# Antibody variants against an Oceanospirillaceae YdhG-like domain-containing protein

Target: MSDSWKPVTYVQLINLMSHNESQLEESFRPFWNAIRLPAAELWQQHPWGNEGCGFWVLATAGRHCIYYNDLTEGFSVGQFERWGHIINYQKSKAGLQHAIDSLLQQEPLTESA

Starting Fv, with heavy (HC) and light (LC) chains each numbered sequentially: VH: QVQLVQSGAEVKKPGASVKVSCKASGYNLTFGVLHWVRQAPGQGLEWMGYILPKFGFTNYHQNFKDRVTMTRDTSISTAYMELSRLRSDDTAVYYCARLILRLGRIVGFDPWGQGTTVTVSS VL: DIVMSQSPSSLSASVGDRVTITCKSSQSLYDSDSGLNKLAWYQQKPGKSPKLLIYWADNLQSGVPDRFSGSGSGTDFTLTISSLQPEDFATYYCQQRKSGFTFGQGTKLEIK

Predicted complex (target, then binder):
């Protein structure tokens, strides 16, 4: 599809994260804090973001990452083999808690949840 | 069928340790969250903590943080809970339980293991 | 921790009776992100492990008879058995999952 879109700004991302982090299950906050990156990073996602655009990656655990999908306006779980490149992605309109639950359960995130 | 099968009853003296096993079948242990809950004789249920077997990450209730260790061996689909420096008031049935979700939201614990009776007597 | 209080601590009832058990939390269990109340009910028969009955306050778990129902919101919740059966002799626990995983102290139901 077209690569003409742009990710949300870092300020917009921080606002999204602040809201979504406030909604996390308290018992899983220690896990989130353990996997969260010190600062979000913009990673390439083929075929999206190939022209210097990408998705904001918020956390990594093993070979999985949690990122914000600007196209679907939701948090998603992805896989990577090489830092900076998401190799599998899923559409998501869901919040951060749902992405964490999916990471823990390895369940696919769905657009129409 | 998803099942959690626990190790057999244990009798321990005060100051000893106990390690209870919980073998998963019917699903991949590395998926999801496994909880440990205990129940003293004639008492209610007391949540002890959980392990995320995929990552080995643990979160313990404050009451047990200094004495409990939760681990797993994914090669044999088994999780473990070890409680050290046992006291008589640690006499209880110890359960493992799987956290389940519906529609991406946490539901509750299902299934539970059959329970492991630990008796601490002087 | 969110404190969960059940009432009554025990009760006796006859087969066919309508039974209500209440559970109160020290904080609201309503989650505005999901629109759900983070409350579950469990049944435990003597010598057995607990069994999930109700989740999200009012959703019936698969395989649970429809004589069981849950209601309530916020801090006040109720488990109802519409026509008590002999196999319903058990202890019932509520559990919150909004902050931690805290159980109520239990309600022992004895059938006379």
């Amino acid at each position: 599809m077209s690569d003409s879109w742009k990710p949300v700004t870092y300020v917009q991302l921080i606002n999204l994260m602040s809201h979504n982090e406030s909604q996390l299950e308290e018992s899983f906050r220690p896990f989130w804090n353990a996997i969260r990156l010190p600062a979000a990073e913009l990673w390439q996602q083929h075929p999206w973001g190939n022209e210097g655009c990408g998705f904001w990656v918020l956390a990594t655990a093993g070979r999985h990452c949690i990122y914000y999908n600007d196209l679907t306006e939701g948090f998603s779980v992805g896989q990577f083999e090489r830092w900076g490149h998401i190799i599998n992605y899923q559409k998501s309109k869901a919040g951060l808690q749902h992405a964490i639950d999916s990471l823990l359960q390895q369940e696919p995130l769905t657009e129409s949840a | 069928q998803v099942q959690l099968v626990q190790s057999g009853a244990e009798v321990k003296k005060p100051g000893a340790s106990v390690k209870v096993s919980c073998k998963a079948s019917g699903y991949n242990l590395t998926f999801g969250v496994l909880h440990w809950v205990r129940q003293a004789p004639g008492q209610g249920l007391e949540w002890m903590g959980y392990i995320l077997p995929k990552f080995g990450f643990t979160n313990y209730h404050q009451n047990f943080k200094d004495r409990v260790t939760m681990t797993r061996d994914t090669s044999i689909s088994t999780a473990y809970m070890e409680l050290s420096r046992l006291r008589s008031d640690d006499t209880a049935v110890y359960y493992c339980a799987r956290l389940i979700l519906r529609l991406g939201r946490i539901v509750g614990f299902d299934p539970w293991g059959q329970g492991t009776t630990v008796t601490v007597s002087s | 921790d969110i404190v969960m209080s059940q009432s009554p601590s025990s009760l006796s009832a006859s087969v066919g009776d309508r039974v209500t058990i209440t559970c109160k939390s020290s904080q609201s269990l309503y989650d505005s992100d999901s629109g759900l109340n983070k409350l579950a009910w469990y049944q435990q028969k003597p010598g057995k492990s607990p069994k999930l009955l109700i989740y999200w306050a009012d959703n019936l778990q698969s395989g649970v008879p429809d004589r069981f129902s849950g209601s309530g919101s916020g801090t006040d919740f109720t488990l109802t058995i519409s026509s008590l059966q002999p196999e319903d002799f058990a202890t019932y626990y509520c559990q919150q999952r909004k902050s931690g995983f805290t159980f109520g102290q239990g309600t022992k139901l004895e059938i006379k």

However plausible, all structures and binding effects here are computed predictions, not measurements.

## Trial 1

HC G32 forms a backbone-to-backbone hydrogen bond with target L104, and HC I106 rests against target E25 and F28. What is the net effect of HC G32→R with HC I106→V?

Result: A large predicted loss in binding, so the starting design remains the current lead. No reliable pose emerges. Arginine may crowd the backbone contact, but neither change is isolated.

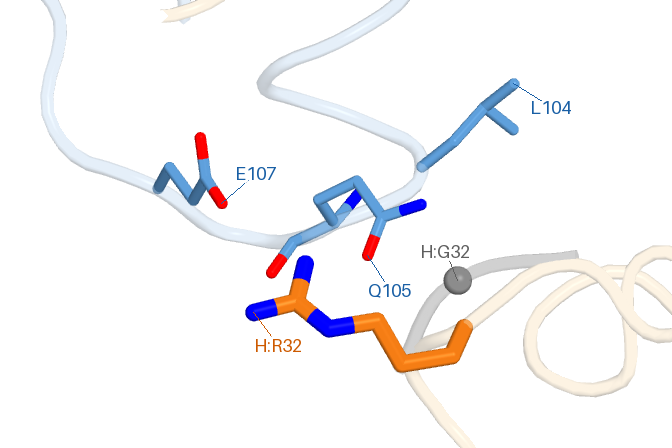
HC G32→R, overlaid on the earlier pose, with the old residue gray, the new one orange, and target L104, Q105 and E107 blue. Here and below, any dashes link polar atoms that lie close in one sampled model; the text follows the consensus of the predictions, so the two can differ.

## Trial 2

HC T30 grazes target L104, while HC I106 contacts target E25 and F28. Briefly, how do HC T30→K and HC I106→K alter binding?

Result: They leave predicted binding about as it is and are not kept. HC K30 makes no lasting contact. HC K106 forms salt bridges with target E25 and D101 and still meets F28. Elsewhere, packing is both gained and lost, so the effects may cancel.

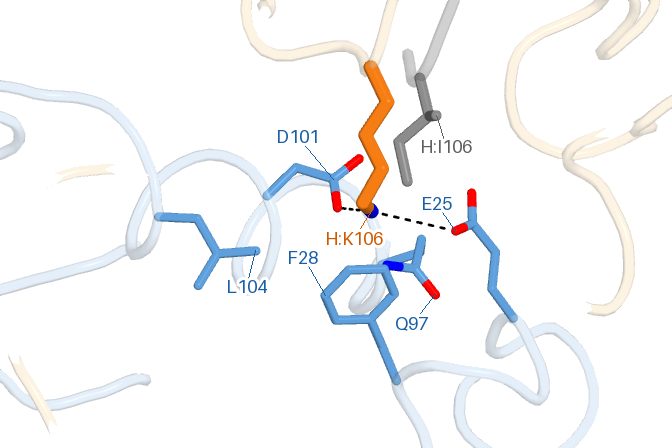
HC I106→K with target E25, F28, Q97, D101 and L104.

## Trial 3

HC F31 lies against target Q105 and Q106, and HC F55 against target F31, A61, L103 and L104. Does pairing HC F31→L with HC F55→M help or hurt?

Result: It hurts predicted binding badly, and the current lead stays. The pose is uncertain. Flexible methionine may fill the hydrophobic patch less well than a ring, though either change could be responsible.

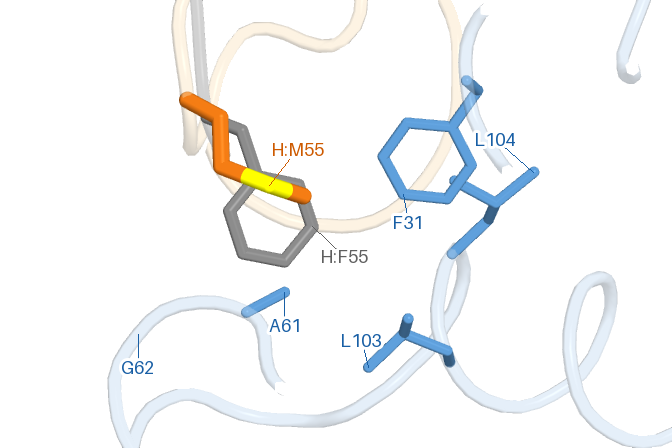
HC F55→M with target F31, A61, G62, L103 and L104.

## Trial 4

HC G32 bonds to target L104, and HC L101 brushes target D101 and E107. Would a variant with HC G32→R and HC L101→F lose grip?

Result: Yes, its predicted grip loosens greatly, and it is dropped. No dependable pose is found. Sharing HC R32 with trial 1 makes that residue a suspect, without clearing the phenylalanine.

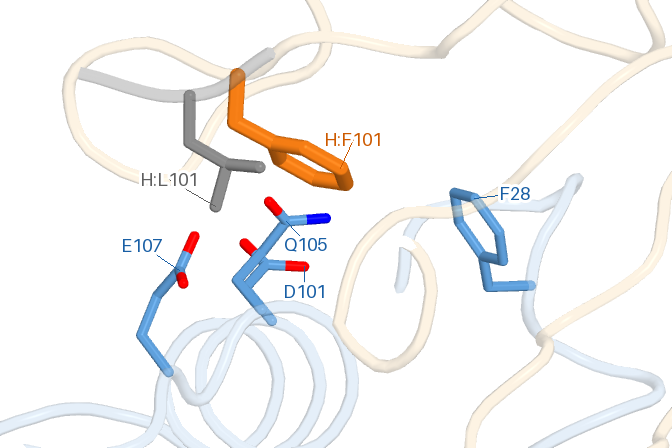
HC L101→F with target F28, D101, Q105 and E107.

## Trial 5

HC G104 only skims target H98 and D101. True or false: HC G104→A strengthens binding?

Result: True, predicted binding improves greatly, and this becomes the current lead. Alanine nestles against target Q97 and H98, while HC L101 replaces HC L99 against target F28. The added methyl probably fills a gap beside the target helix and may steady the third HC binding loop.

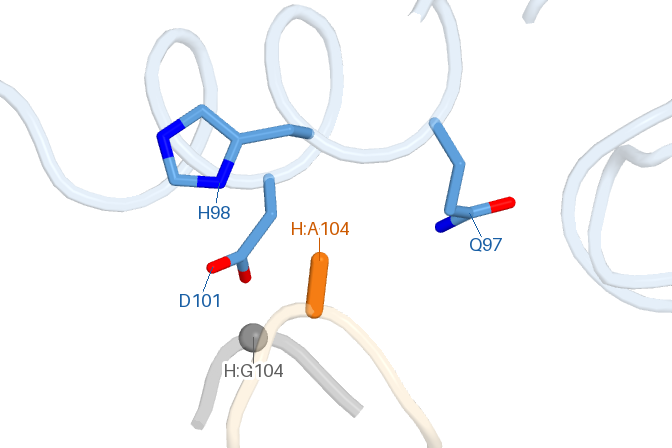
HC G104→A with target Q97, H98 and D101, the old binder overlaid on the new pose.

## Trial 6

HC G32, in the first binding loop, bonds to the backbone of target L104. What is the net effect of HC G32→A?

Result: A large predicted loss in binding, so glycine stays. Alanine loses the hydrogen bond and holds no stable contact. This lone change suggests that the bond needs glycine's small size or backbone freedom.

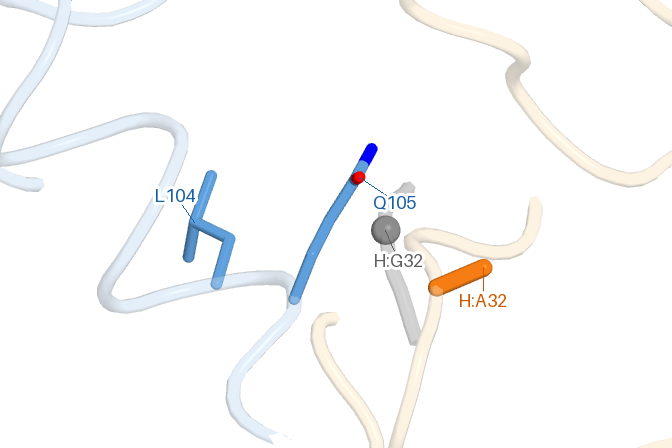
HC G32→A with target L104 and Q105.

## Trial 7

HC N28 has no consistent target contact, while HC G32 bonds to target L104. How do HC N28→Q and HC G32→Q affect binding?

Result: They erode predicted binding and are discarded. Neither glutamine engages the target steadily, although HC L99 regains target F28. The missing backbone bond is again the likely cost.

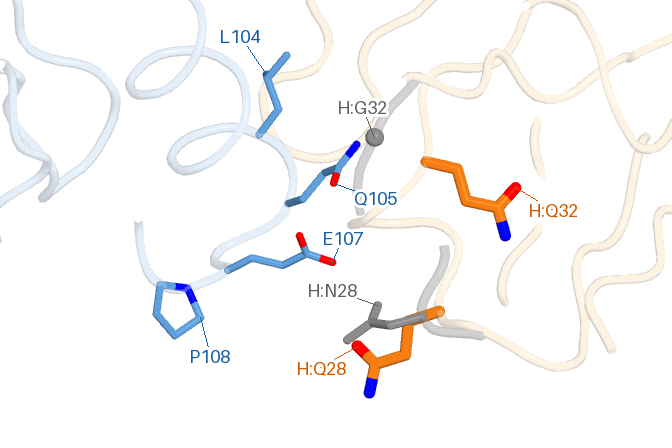
HC G32→Q and HC N28→Q with target L104, Q105, E107 and P108.

## Trial 8

HC F57 covers target P30, F31 and A34. HC I106 contacts target E25 and F28, with a backbone hydrogen bond to E25. Do HC F57→S and HC I106→R help or hurt?

Result: They hurt predicted binding severely, and the current lead stands. Without a trustworthy pose the cause is unclear, but small, polar serine seems a poor cover for that hydrophobic helix face.

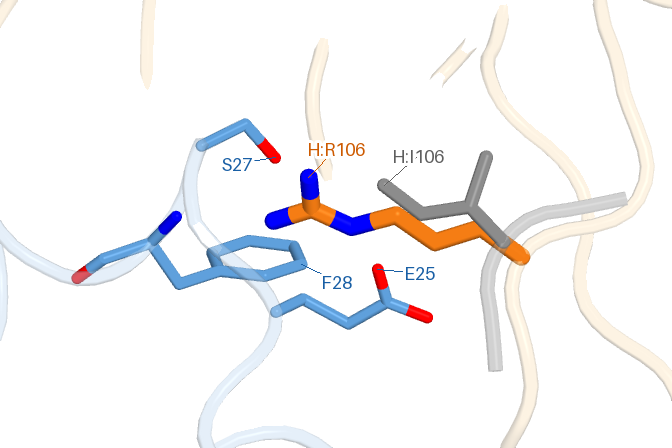
HC I106→R, overlaid on the earlier pose, with target E25, S27 and F28.

## Trial 9

HC T30 grazes target L104. HC R105 hydrogen-bonds to the backbone of target Q23 and leans on E25. Would HC T30→Y with HC R105→N loosen the antibody's grip?

Result: Yes, the modelled grip loosens sharply, and neither change is kept. No clear pose emerges. Asparagine may lack the reach and charge this acidic spot suits, or tyrosine may be too bulky.

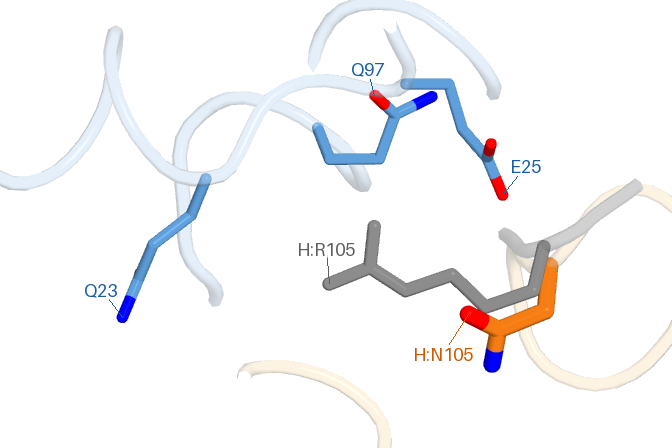
HC R105→N, overlaid on the earlier pose, with target Q23, E25 and Q97.

## Trial 10

HC F31 contacts target Q105 and Q106, and LC D33 contacts target Q23. True or false: HC F31→R with LC D33→A strengthens binding?

Result: True, predicted binding improves, and both changes enter the current lead. HC R31 lies along target Q105 and hydrogen-bonds to its backbone, while LC A33 still meets target Q23. A hydrogen-bond donor may suit this polar edge, though removing the LC charge could also contribute.

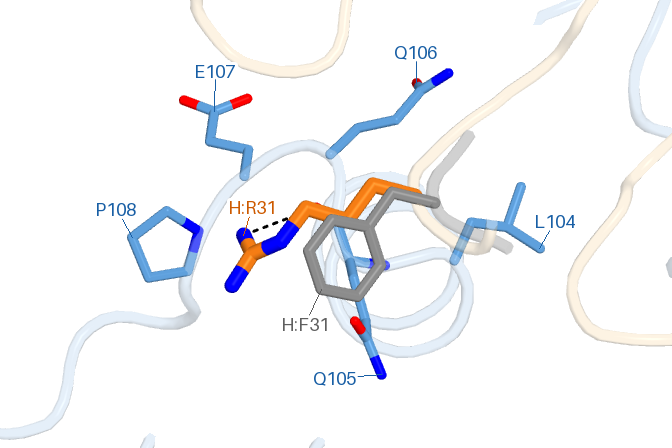
HC F31→R with target L104 through P108.

## Trial 11

HC L101 now touches target F28 and Q106, and LC A33 touches target Q23. What is the net effect of HC L101→I with LC A33→I?

Result: A large computed loss in binding, so the current lead holds. HC I101 meets target F28 and D101, and LC I33 keeps target Q23. However, HC A104 loses its backbone bond to target Q97, and HC R105 its packing and salt bridge with target E25. Either branched side chain might displace the third HC loop.

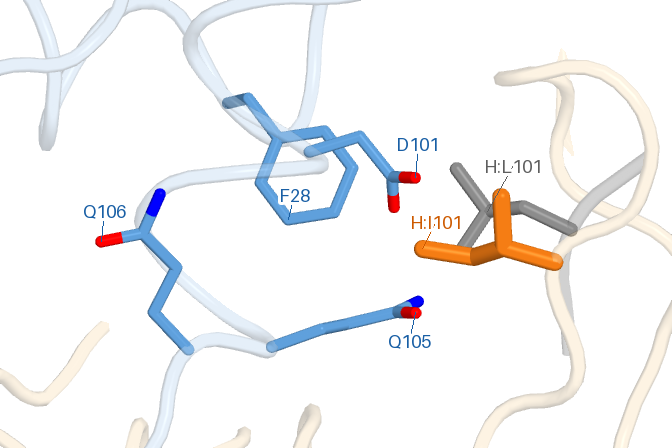
HC L101→I with target F28, D101, Q105 and Q106.

## Trial 12

LC K38 forms a salt bridge with target E25. Briefly, what does LC K38→N do to binding?

Result: It erodes predicted binding heavily, so lysine stays. The shorter, neutral asparagine hardly reaches target E25, suggesting that the charge pair is an important anchor.

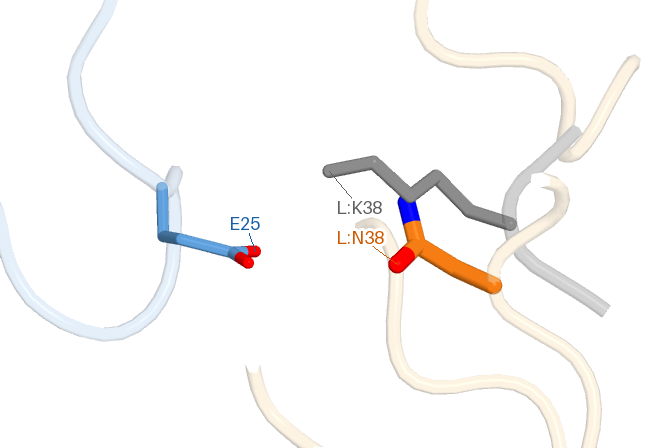
LC K38→N with target E25.

## Trial 13

HC N28 lacks a stable contact, and HC L52 sits against target F31 and L104. Do HC N28→K and HC L52→I help or hurt?

Result: They help predicted binding, and both join the current lead. HC I52 keeps the same partners, while HC K28 just brushes target E107. Better hydrophobic fit or charge attraction is possible, but the contacts do not settle it.

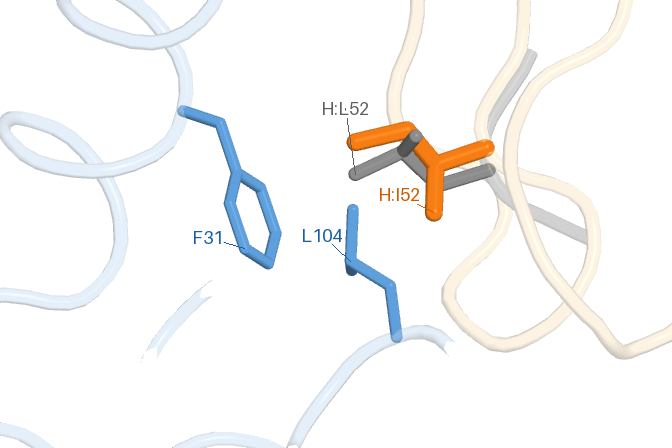
HC L52→I with target F31 and L104.

## Trial 14

HC F55 spans target F31, A61, L103 and L104. HC A104 contacts target Q97, H98 and D101, with a backbone bond to Q97. Would a variant with HC F55→V and HC A104→Q lose grip?

Result: Yes, its predicted grip loosens greatly, and it is set aside. The pose shifts: HC V55 retains only target F31, HC Q104 loses target Q97, and HC K54 loses its bond to target Q106. Valine probably underfills the patch, and glutamine may add strain.

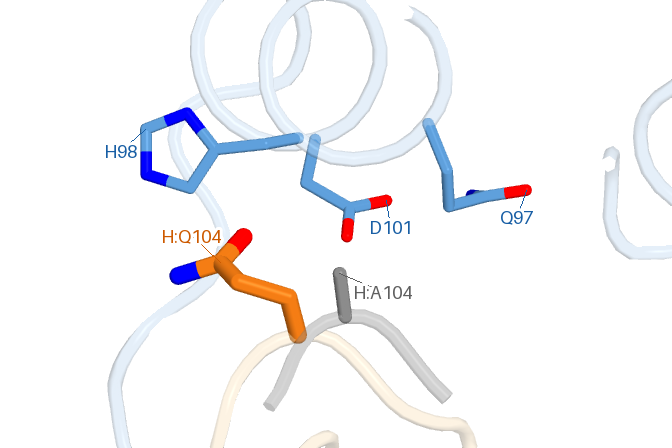
HC A104→Q with target Q97, H98 and D101.

## Trial 15

HC G32 bonds to target L104, and HC A104 sits against target Q97, H98 and D101. True or false: HC G32→L with HC A104→Y strengthens binding?

Result: False; predicted binding gets weaker, and the current lead stays. HC Y104 hydrogen-bonds to target H98 and keeps D101 but loses Q97. HC L32 makes no lasting contact, and HC V33 leaves target F28. The lost backbone bonds probably outweigh the new bond.

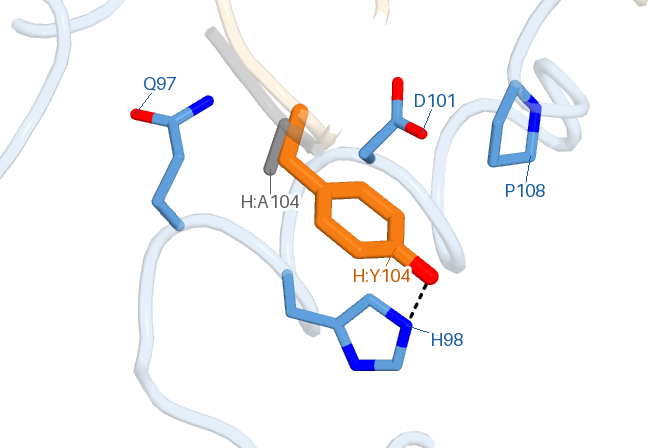
HC A104→Y with target Q97, H98, D101 and P108.

## Trial 16

HC I106 contacts target E25 and F28, while LC K98 skims target E26. What is the net effect of HC I106→V with LC K98→Q?

Result: Essentially no predicted effect, and neither change is kept. HC V106 still touches target E25 but loses the backbone bond to it and the contact with target F28. LC Q98 remains peripheral. Both positions appear fairly tolerant.

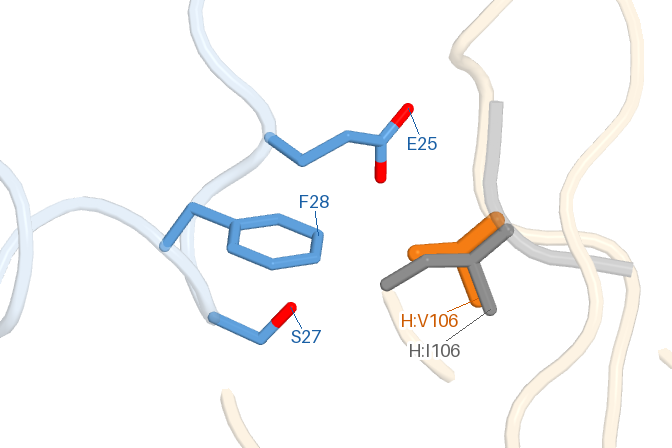
HC I106→V with target E25, S27 and F28.

## What the predictions favor

The best design carries HC N28→K, F31→R, L52→I and G104→A, plus LC D33→A, and is predicted to bind far better than the start.

Its sequence: VH: QVQLVQSGAEVKKPGASVKVSCKASGYKLTRGVLHWVRQAPGQGLEWMGYIIPKFGFTNYHQNFKDRVTMTRDTSISTAYMELSRLRSDDTAVYYCARLILRLARIVGFDPWGQGTTVTVSS VL: DIVMSQSPSSLSASVGDRVTITCKSSQSLYDSASGLNKLAWYQQKPGKSPKLLIYWADNLQSGVPDRFSGSGSGTDFTLTISSLQPEDFATYYCQQRKSGFTFGQGTKLEIK

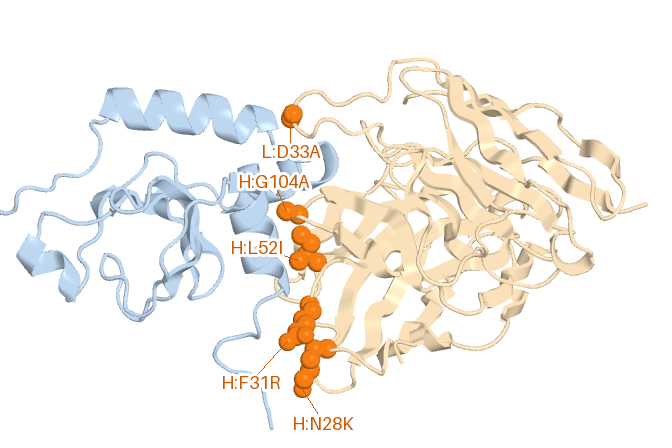
The final complex, with the target pale blue, the binder pale orange, and side chains differing from the start as orange spheres.

The predictions favor glycine at HC 32, bonding to the backbone of target L104, and alanine at HC 104, against target Q97, H98 and D101. They also favor lysine at LC 38, paired with target E25. Single changes support all three.

Paired changes give softer evidence for the rest. The hydrophobic surface around target F31 and L104 appears to suit HC I52 and the rings of HC F55 and F57, while HC V33 and L101 cover target F28. Positive side chains suit the acidic edges: in the final model, HC R105 pairs with target E25 and HC R31 with target E107.

The predictions argue against adding any side chain at HC 32 or removing positive charge beside target E25 and, less firmly, against replacing the rings at HC 55 and 57 or going larger than alanine at HC 104.